Q: What are the two sequences?

A: The target, a bacterial HhH-GPD domain-containing protein, is: MWIPPKSPYDLLQERYWPNDWKILIVCLMLNQTSRKQVEPMIERFFDKWPTASDAAFADEEEMREVVKSLGMYNRRVKTIKNMSNQYLSGFENAKELYGCGKYADDAYRIFMKGDWQDVEPNDQALNKYHDWLKEENNVSV

The starting design, a 67-residue minibinder, is: NEEAEYFRKRSEEYAGLSPEEKEEYGRKNLEAHTEMMIRMMRRDGDPEEDIAKMEKLLEKLKAARKQ

Predicted complex (target, then binder):
């Protein structure tokens, strides 16, 4: 079983391992936002909708109010619900999921699949984690 | 509209369920829910590549049901 190590950067994704759906939600929330915006609200989101089923069948107005501080909240609600519905049916690669592109796929490979060696992140925070991980595995002492 | 009313009704039904019932509800309703999501995405003018992801999912669900 792959266990991603805790890094000095304490990425939000690190906090939710081994829950892959929550890691994917974090990735969706971080789209066109900042950690400073997401961190204050993400726990409230998961308190209301702790599972993919809860999010897929959530009341749209209630969810809109929780994600409103991130902007683009109508689009975010649609994306979260569609991704969660797709997640419930199963998937092989995160890129198959609605709203999930390279960023979410890179995070999924690093934190869930453990095939991080071939991942080349464009995201600054994810790249810092990846570079740190390489150094941790190349140290021979 | 019809899609919004569908999802609102499903949300109300779901909220009244126990944790075990919620899991079963999701499994039983996933195909129909996916079909309605695709209708909503087409109505909203979502990118065709995103709709195709959902249609691929729907085909997988239909195939599994036939078994």
């Amino acid at each position: 079983m792959w266990i991603p190590p805790k890094s000095p950067y304490d990425l939000l994704q690190e906090r939710y391992w081994p829950n892959d759906w929550k890691i994917l939600i974090v990735c969706l929330m971080l789209n066109q936002t900042s950690r400073k915006q997401v961190e204050p609200m993400i726990e409230r989101f998961f308190d209301k909708w702790p599972t993919a089923s809860d999010a897929a069948f959530a009341d749209e107005e209630e969810m809109r109010e929780v994600v409103k501080s991130l902007g683009m909240y109508n689009r975010r609600v649609k994306t979260i619900k569609n991704m969660s519905n797709q997640y419930l049916s199963g998937f092989e690669n995160a890129k198959e999921l609605y709203g999930c592109g390279k960023y979410a796929d890179d995070a999924y490979r690093i934190f869930m699949k453990g095939d991080w060696q071939d991942v080349e992140p464009n995201d600054q925070a994810l790249n810092k984690y990846h570079d740190w991980l390489k150094e941790e595995n190349n140290v021979s002492v | 509209n019809e899609e919004a009313e569908y999802f609102r009704k499903r949300s109300e039904e779901y909220a009244g369920l126990s944790p075990e019932e919620k899991e079963e509800y999701g499994r039983k309703n996933l195909e129909a829910h996916t079909e309605m999501m695709i209708r909503m995405m087409r109505r909203d003018g979502d990118p065709e590549e995103d709709i195709a992801k959902m249609e691929k999912l729907l085909e997988k669900l239909k195939a599994a049901r036939k078994q």

Q: Where do they meet?

A: The binder's three helices cover a mostly helical target surface, including S53 to E60, K78 to S89, and nearby Y98. All structures and outcomes here are computed, with no experimental check.

Q: What does the first step, Y25H in the binder, do?

A: It ranks far worse. In helix 2, Y25 rests against target F57; with histidine, the complex cannot be modelled reliably. The smaller, more polar ring probably makes a poorer partner for phenylalanine.

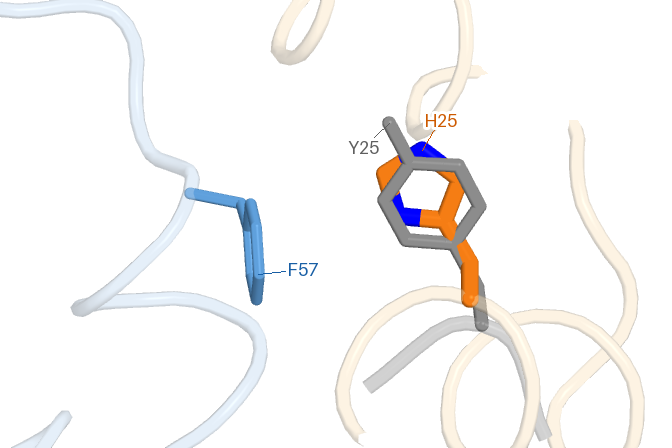
Y25H near target F57, with the old side chain gray, the new one orange and target residues blue. In every panel, a dashed line is a polar contact in that particular model; some don't hold up in repeat predictions, and the text doesn't count them.

Q: What about Y25V, M37Q and D46E together?

A: They underperform badly in silico, leaving the binder's placement uncertain. The original residues meet target F57, the K81/N82/N85 patch and the K78/Y98 pair, respectively. Losing Y25 might suffice, but the effects cannot be separated.

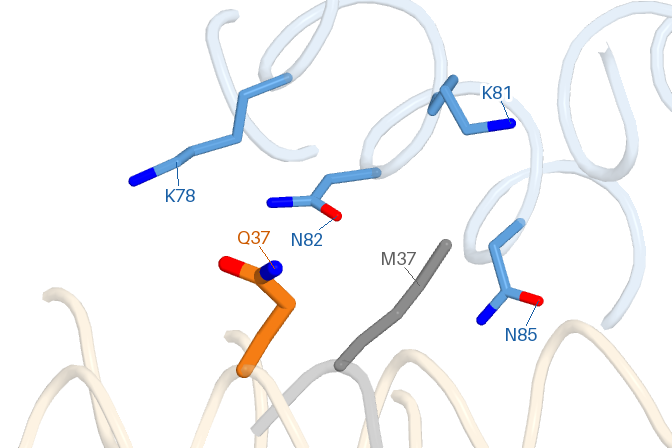
M37Q, overlaid on the earlier pose, with target K78, K81, N82 and N85.

Q: And G26T with K60R?

A: Predicted binding is much stronger, making this the running best. Both old residues only graze the target. In helix 2, T26 hydrogen-bonds to target S53 and nestles against F57 and L88, suiting a partly polar, partly greasy spot. In helix 3, R60 hydrogen-bonds to the backbone of target G90. Either swap or both could be responsible.

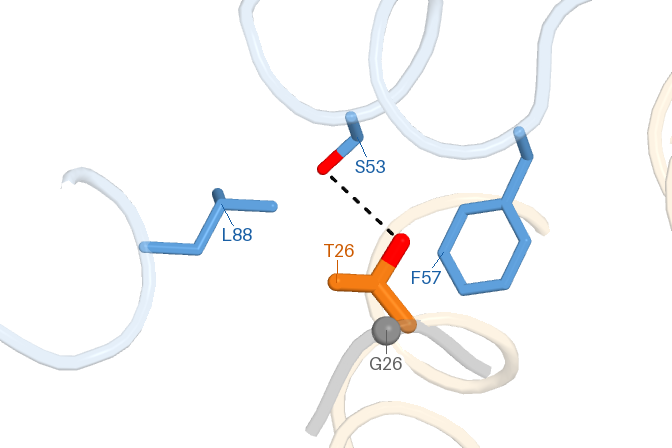
G26T with target S53, F57 and L88.

Q: How do N29T, L30R and L57F fare?

A: Computed binding goes down. Binder position 29 loses most of its contact with target F57, while R30 trades contact with target N85 for a hydrogen bond to the L88 backbone. The new phenylalanine in helix 3 extends from target Q86 to S89, F91 and E96, so touching more residues is no guarantee of improvement.

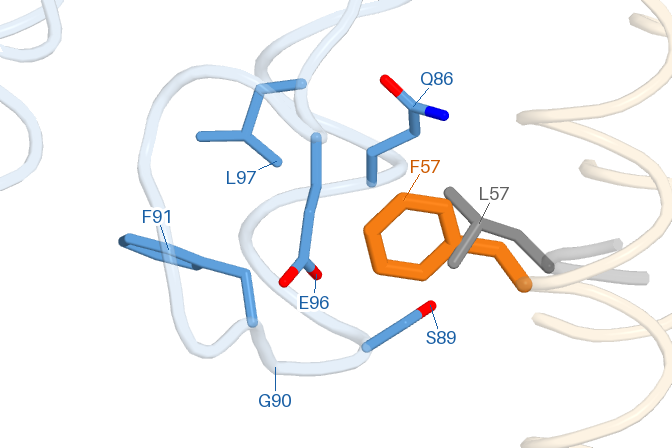
L57F with target Q86, S89, G90, F91, E96 and L97.

Q: What happens with D46N alone?

A: It is computed to be unfavorable. This binder loop residue keeps its hydrogen bond to target Y98 but loses its salt bridge to K78. Since the shape hardly changes, the negative charge is probably what matters.

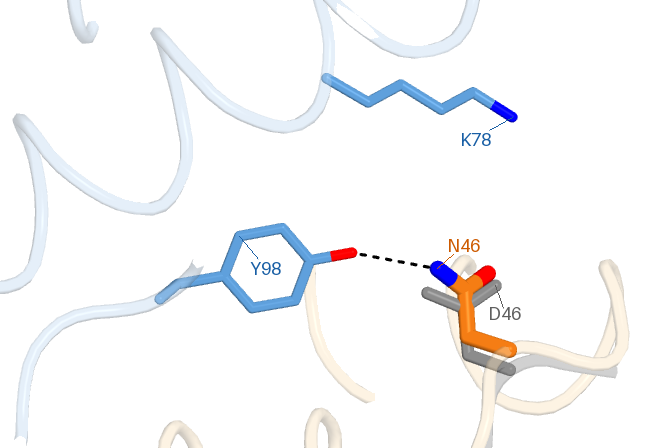
D46N with target K78 and Y98.

Q: What about N29G, D50L and L57W?

A: The design ranks far worse. Binder G29 lets go of target F57, L50 still meets target Y98, and W57 adds a hydrogen bond to the backbone of target Q86. Glycine might also loosen helix 2, though no swap is isolated.

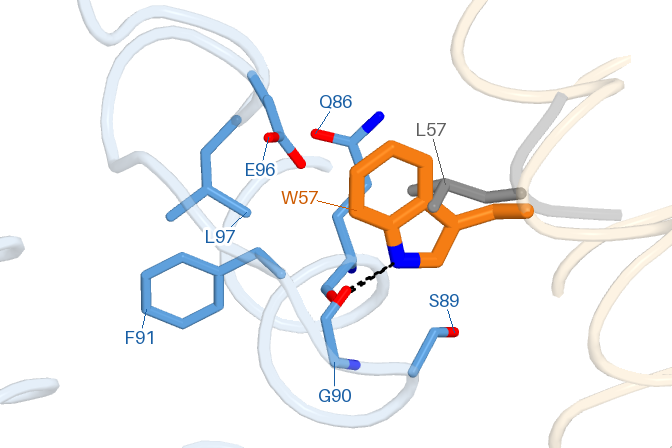
L57W with target Q86, S89, G90, F91, E96 and L97.

Q: And K53N?

A: It ranks better and joins the running best. The helix 3 lysine brushes target Q86, K95 and E96; asparagine brushes only Q86 and E96. The contacts don't explain the gain, though removing a positive charge near target K95 may help.

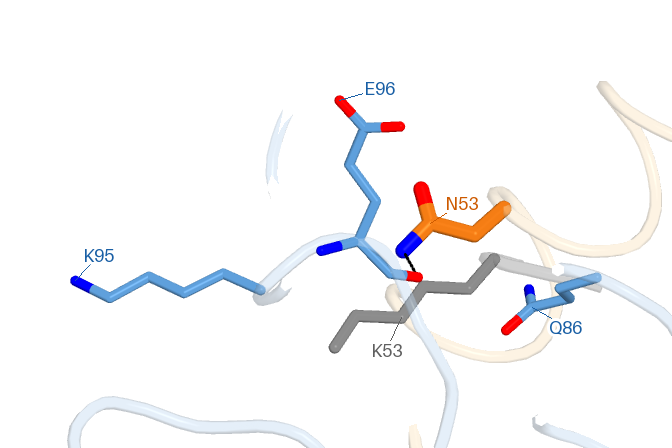
K53N with target Q86, K95 and E96.

Q: How does the step with Y14F, D50Y and L57I turn out?

A: Predicted binding is weaker. In helix 1, F14 keeps the ring contacts with target S53, D54 and F57 but loses tyrosine's hydrogen bonds to S53 and D54. The other two positions keep their partners, so the missing hydroxyl is a plausible, unproven cause.

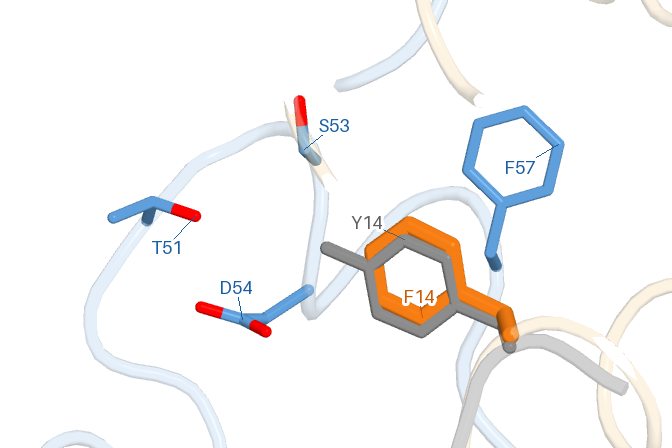
Y14F with target T51, S53, D54 and F57.

Q: What do K22N, M40K and D44Y do?

A: Computed binding drops sharply. Helix 2 gives up two salt bridges, from K22 to target D54 and from D44 to target K78. Binder K40 forms a new one with target E60, which apparently cannot compensate.

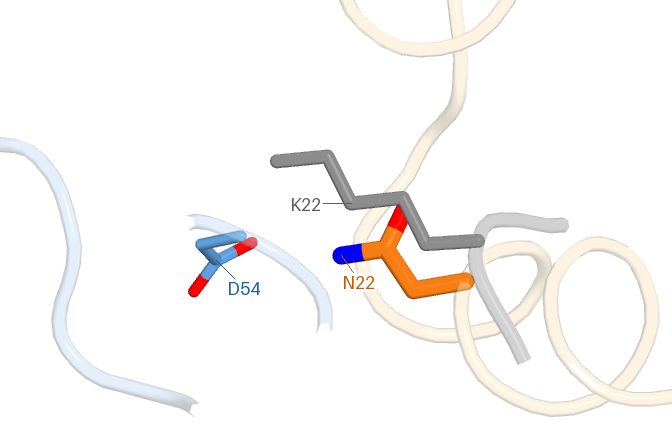
K22N with target D54.

Q: And Y25L with D46S?

A: The pair ranks far worse, with no dependable arrangement of the complex. It removes both the ring against target F57 and the charge facing target K78, and changing either position alone is already unfavorable in the predictions.

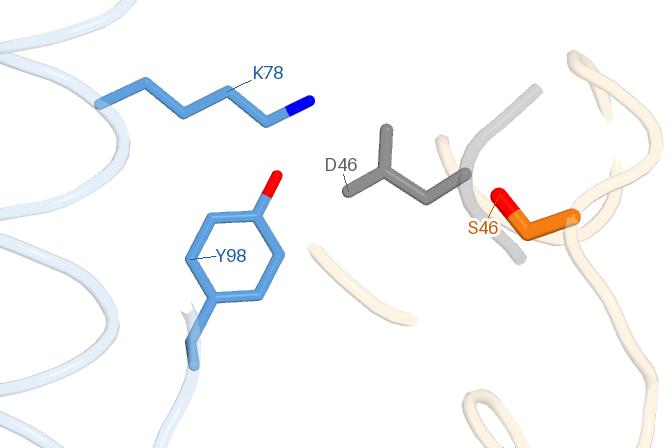
D46S, overlaid on the earlier pose, with target K78 and Y98.

Q: What about H33L, M40Q and M41L, all in helix 2?

A: Together they outperform the running best in silico and are carried forward. Binder L33 drops histidine's hydrogen bond to the backbone of target A56 but stays against F57, whose ring may prefer a nonpolar neighbor. Q40 makes faint contact with target K78 and N82, where methionine has nothing lasting, and L41 takes over the contact with target Y98. Individual contributions are unknown.

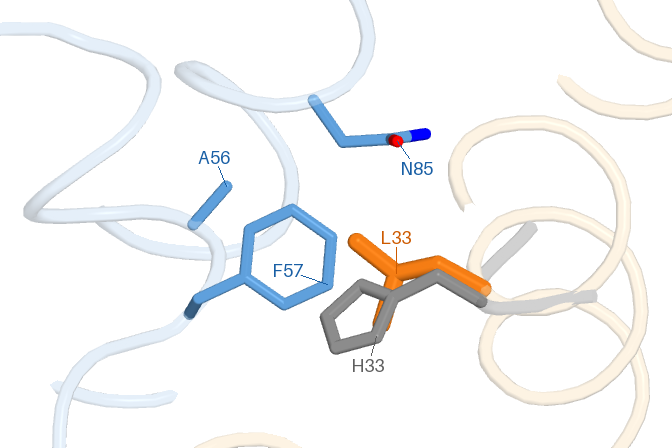
H33L with target A56, F57 and N85.

Q: How do L41V and M54L fare?

A: They are computed to be unfavorable. Binder V41 still meets target Y98, and L54 still meets target Q86. Shorter side chains may fit less snugly, but the contacts show no clear cause.

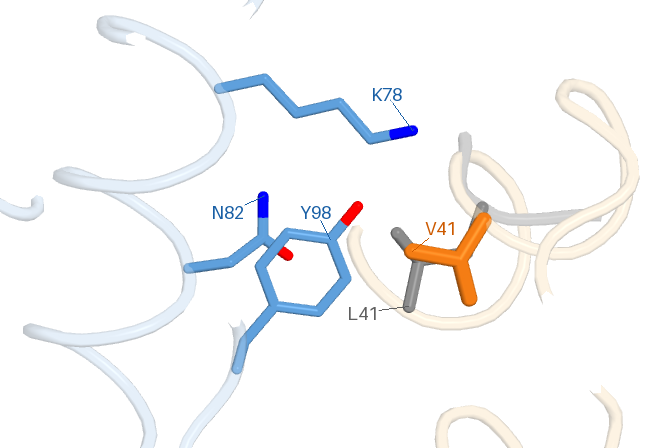
L41V with target K78, N82 and Y98.

Q: And M54Q?

A: The ranking is about the same, so methionine stays. Glutamine keeps this helix 3 position against target Q86 and adds a hydrogen bond to it. That bond may only repay the cost of taking polar groups out of water.

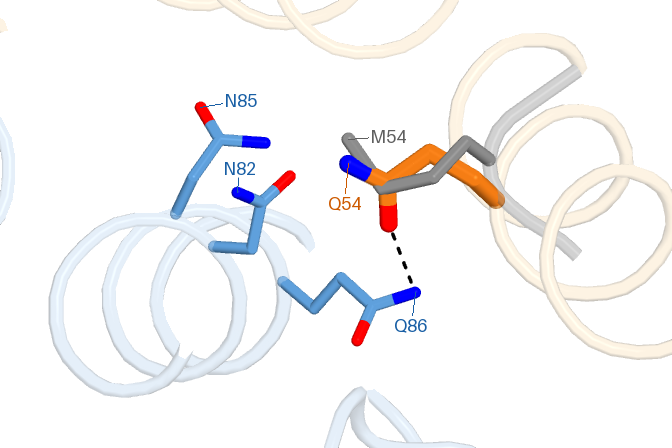
M54Q with target N82, N85 and Q86.

Q: What does T26E do?

A: It underperforms in silico. Glutamate retains the hydrogen bond to target S53 and the contact with F57, but lies against target L88 instead of S53. A longer, charged side chain probably suits these greasy neighbors less than compact threonine does.

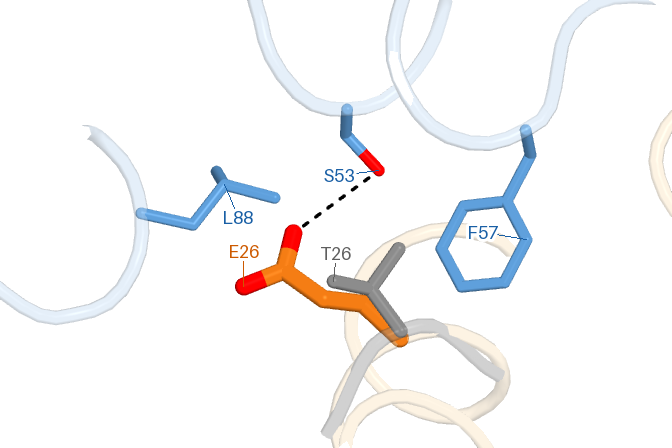
T26E with target S53, F57 and L88.

Q: What about K9E, S11A and L57S?

A: Computed binding goes up, and all three enter the running best. In helix 1, position 9 stays off the target, while A11 keeps serine's contact with target D59. Binder S57 replaces leucine's contacts with target Q86 and S89 with a hydrogen bond to Q86, and binder N53 now bonds to Q86 through backbone. A small residue may let helix 3 settle closer, though serine is not tested alone.

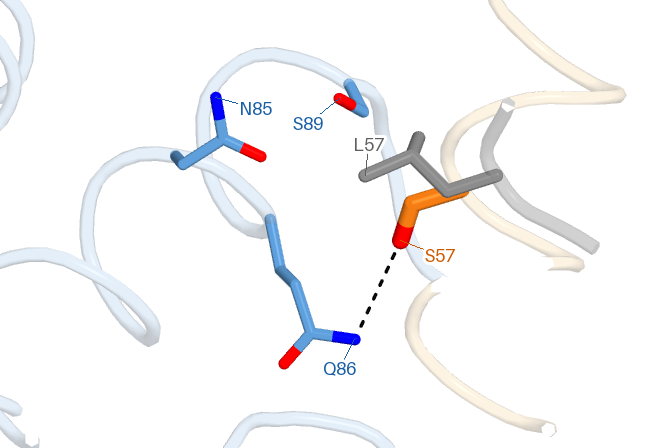
L57S with target N85, Q86 and S89.

Q: And E12A, M37L and L41M?

A: Predicted binding is essentially unchanged, so none is kept. Binder position 12 remains away from the target, and M41 meets target Y98 as leucine does. Binder L37 keeps target N85 but loses K81 and N82, suggesting those contacts are dispensable or their loss is offset.

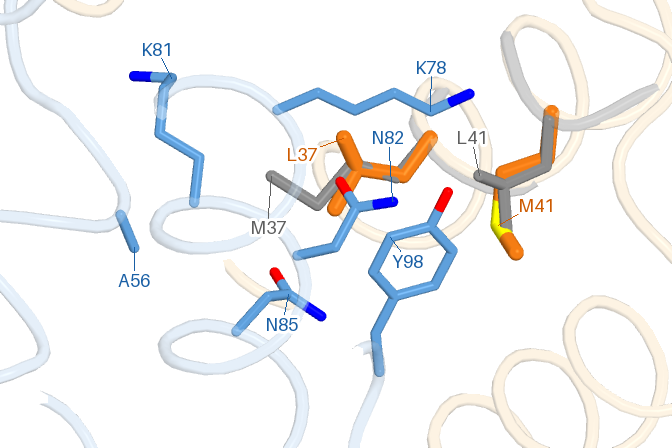
M37L and L41M with target A56, K78, K81, N82, N85 and Y98.

Q: Which design is best overall?

A: The one carrying K9E, S11A, G26T, H33L, M40Q, M41L, K53N, L57S and K60R. It ranks far better than the start, and its interface is predicted with confidence.

Its sequence is: NEEAEYFRERAEEYAGLSPEEKEEYTRKNLEALTEMMIRQLRRDGDPEEDIANMEKSLERLKAARKQ

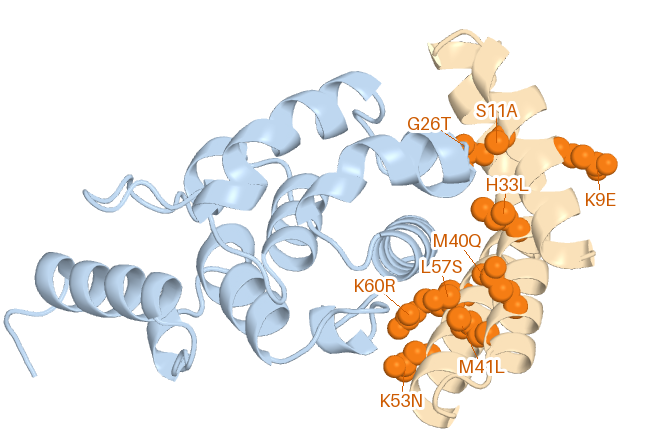
The final complex, with the target pale blue, the binder pale orange and side chains that differ from the start as orange spheres.

Q: What does this target want from a binder?

A: The predictions favor surrounding target F57 with binder Y14, Y25, T26, N29 and L33. Single swaps support tyrosine at 25, compact threonine at 26, a negative charge at 46 facing target K78, and asparagine over lysine at 53.

Evidence from combined swaps is less direct. It favors the binder's Y14 hydroxyl and K22 near target D54, D44 near target K78, leucine or methionine at 41 against target Y98, serine at 57 beside target Q86, and arginine at 60 reaching target G90 and E96. Binder position 54 tolerates methionine or glutamine.

The predictions argue against replacing binder Y25, giving up its existing salt bridges or putting glutamate at 26, and more tentatively against large rings at binder position 57.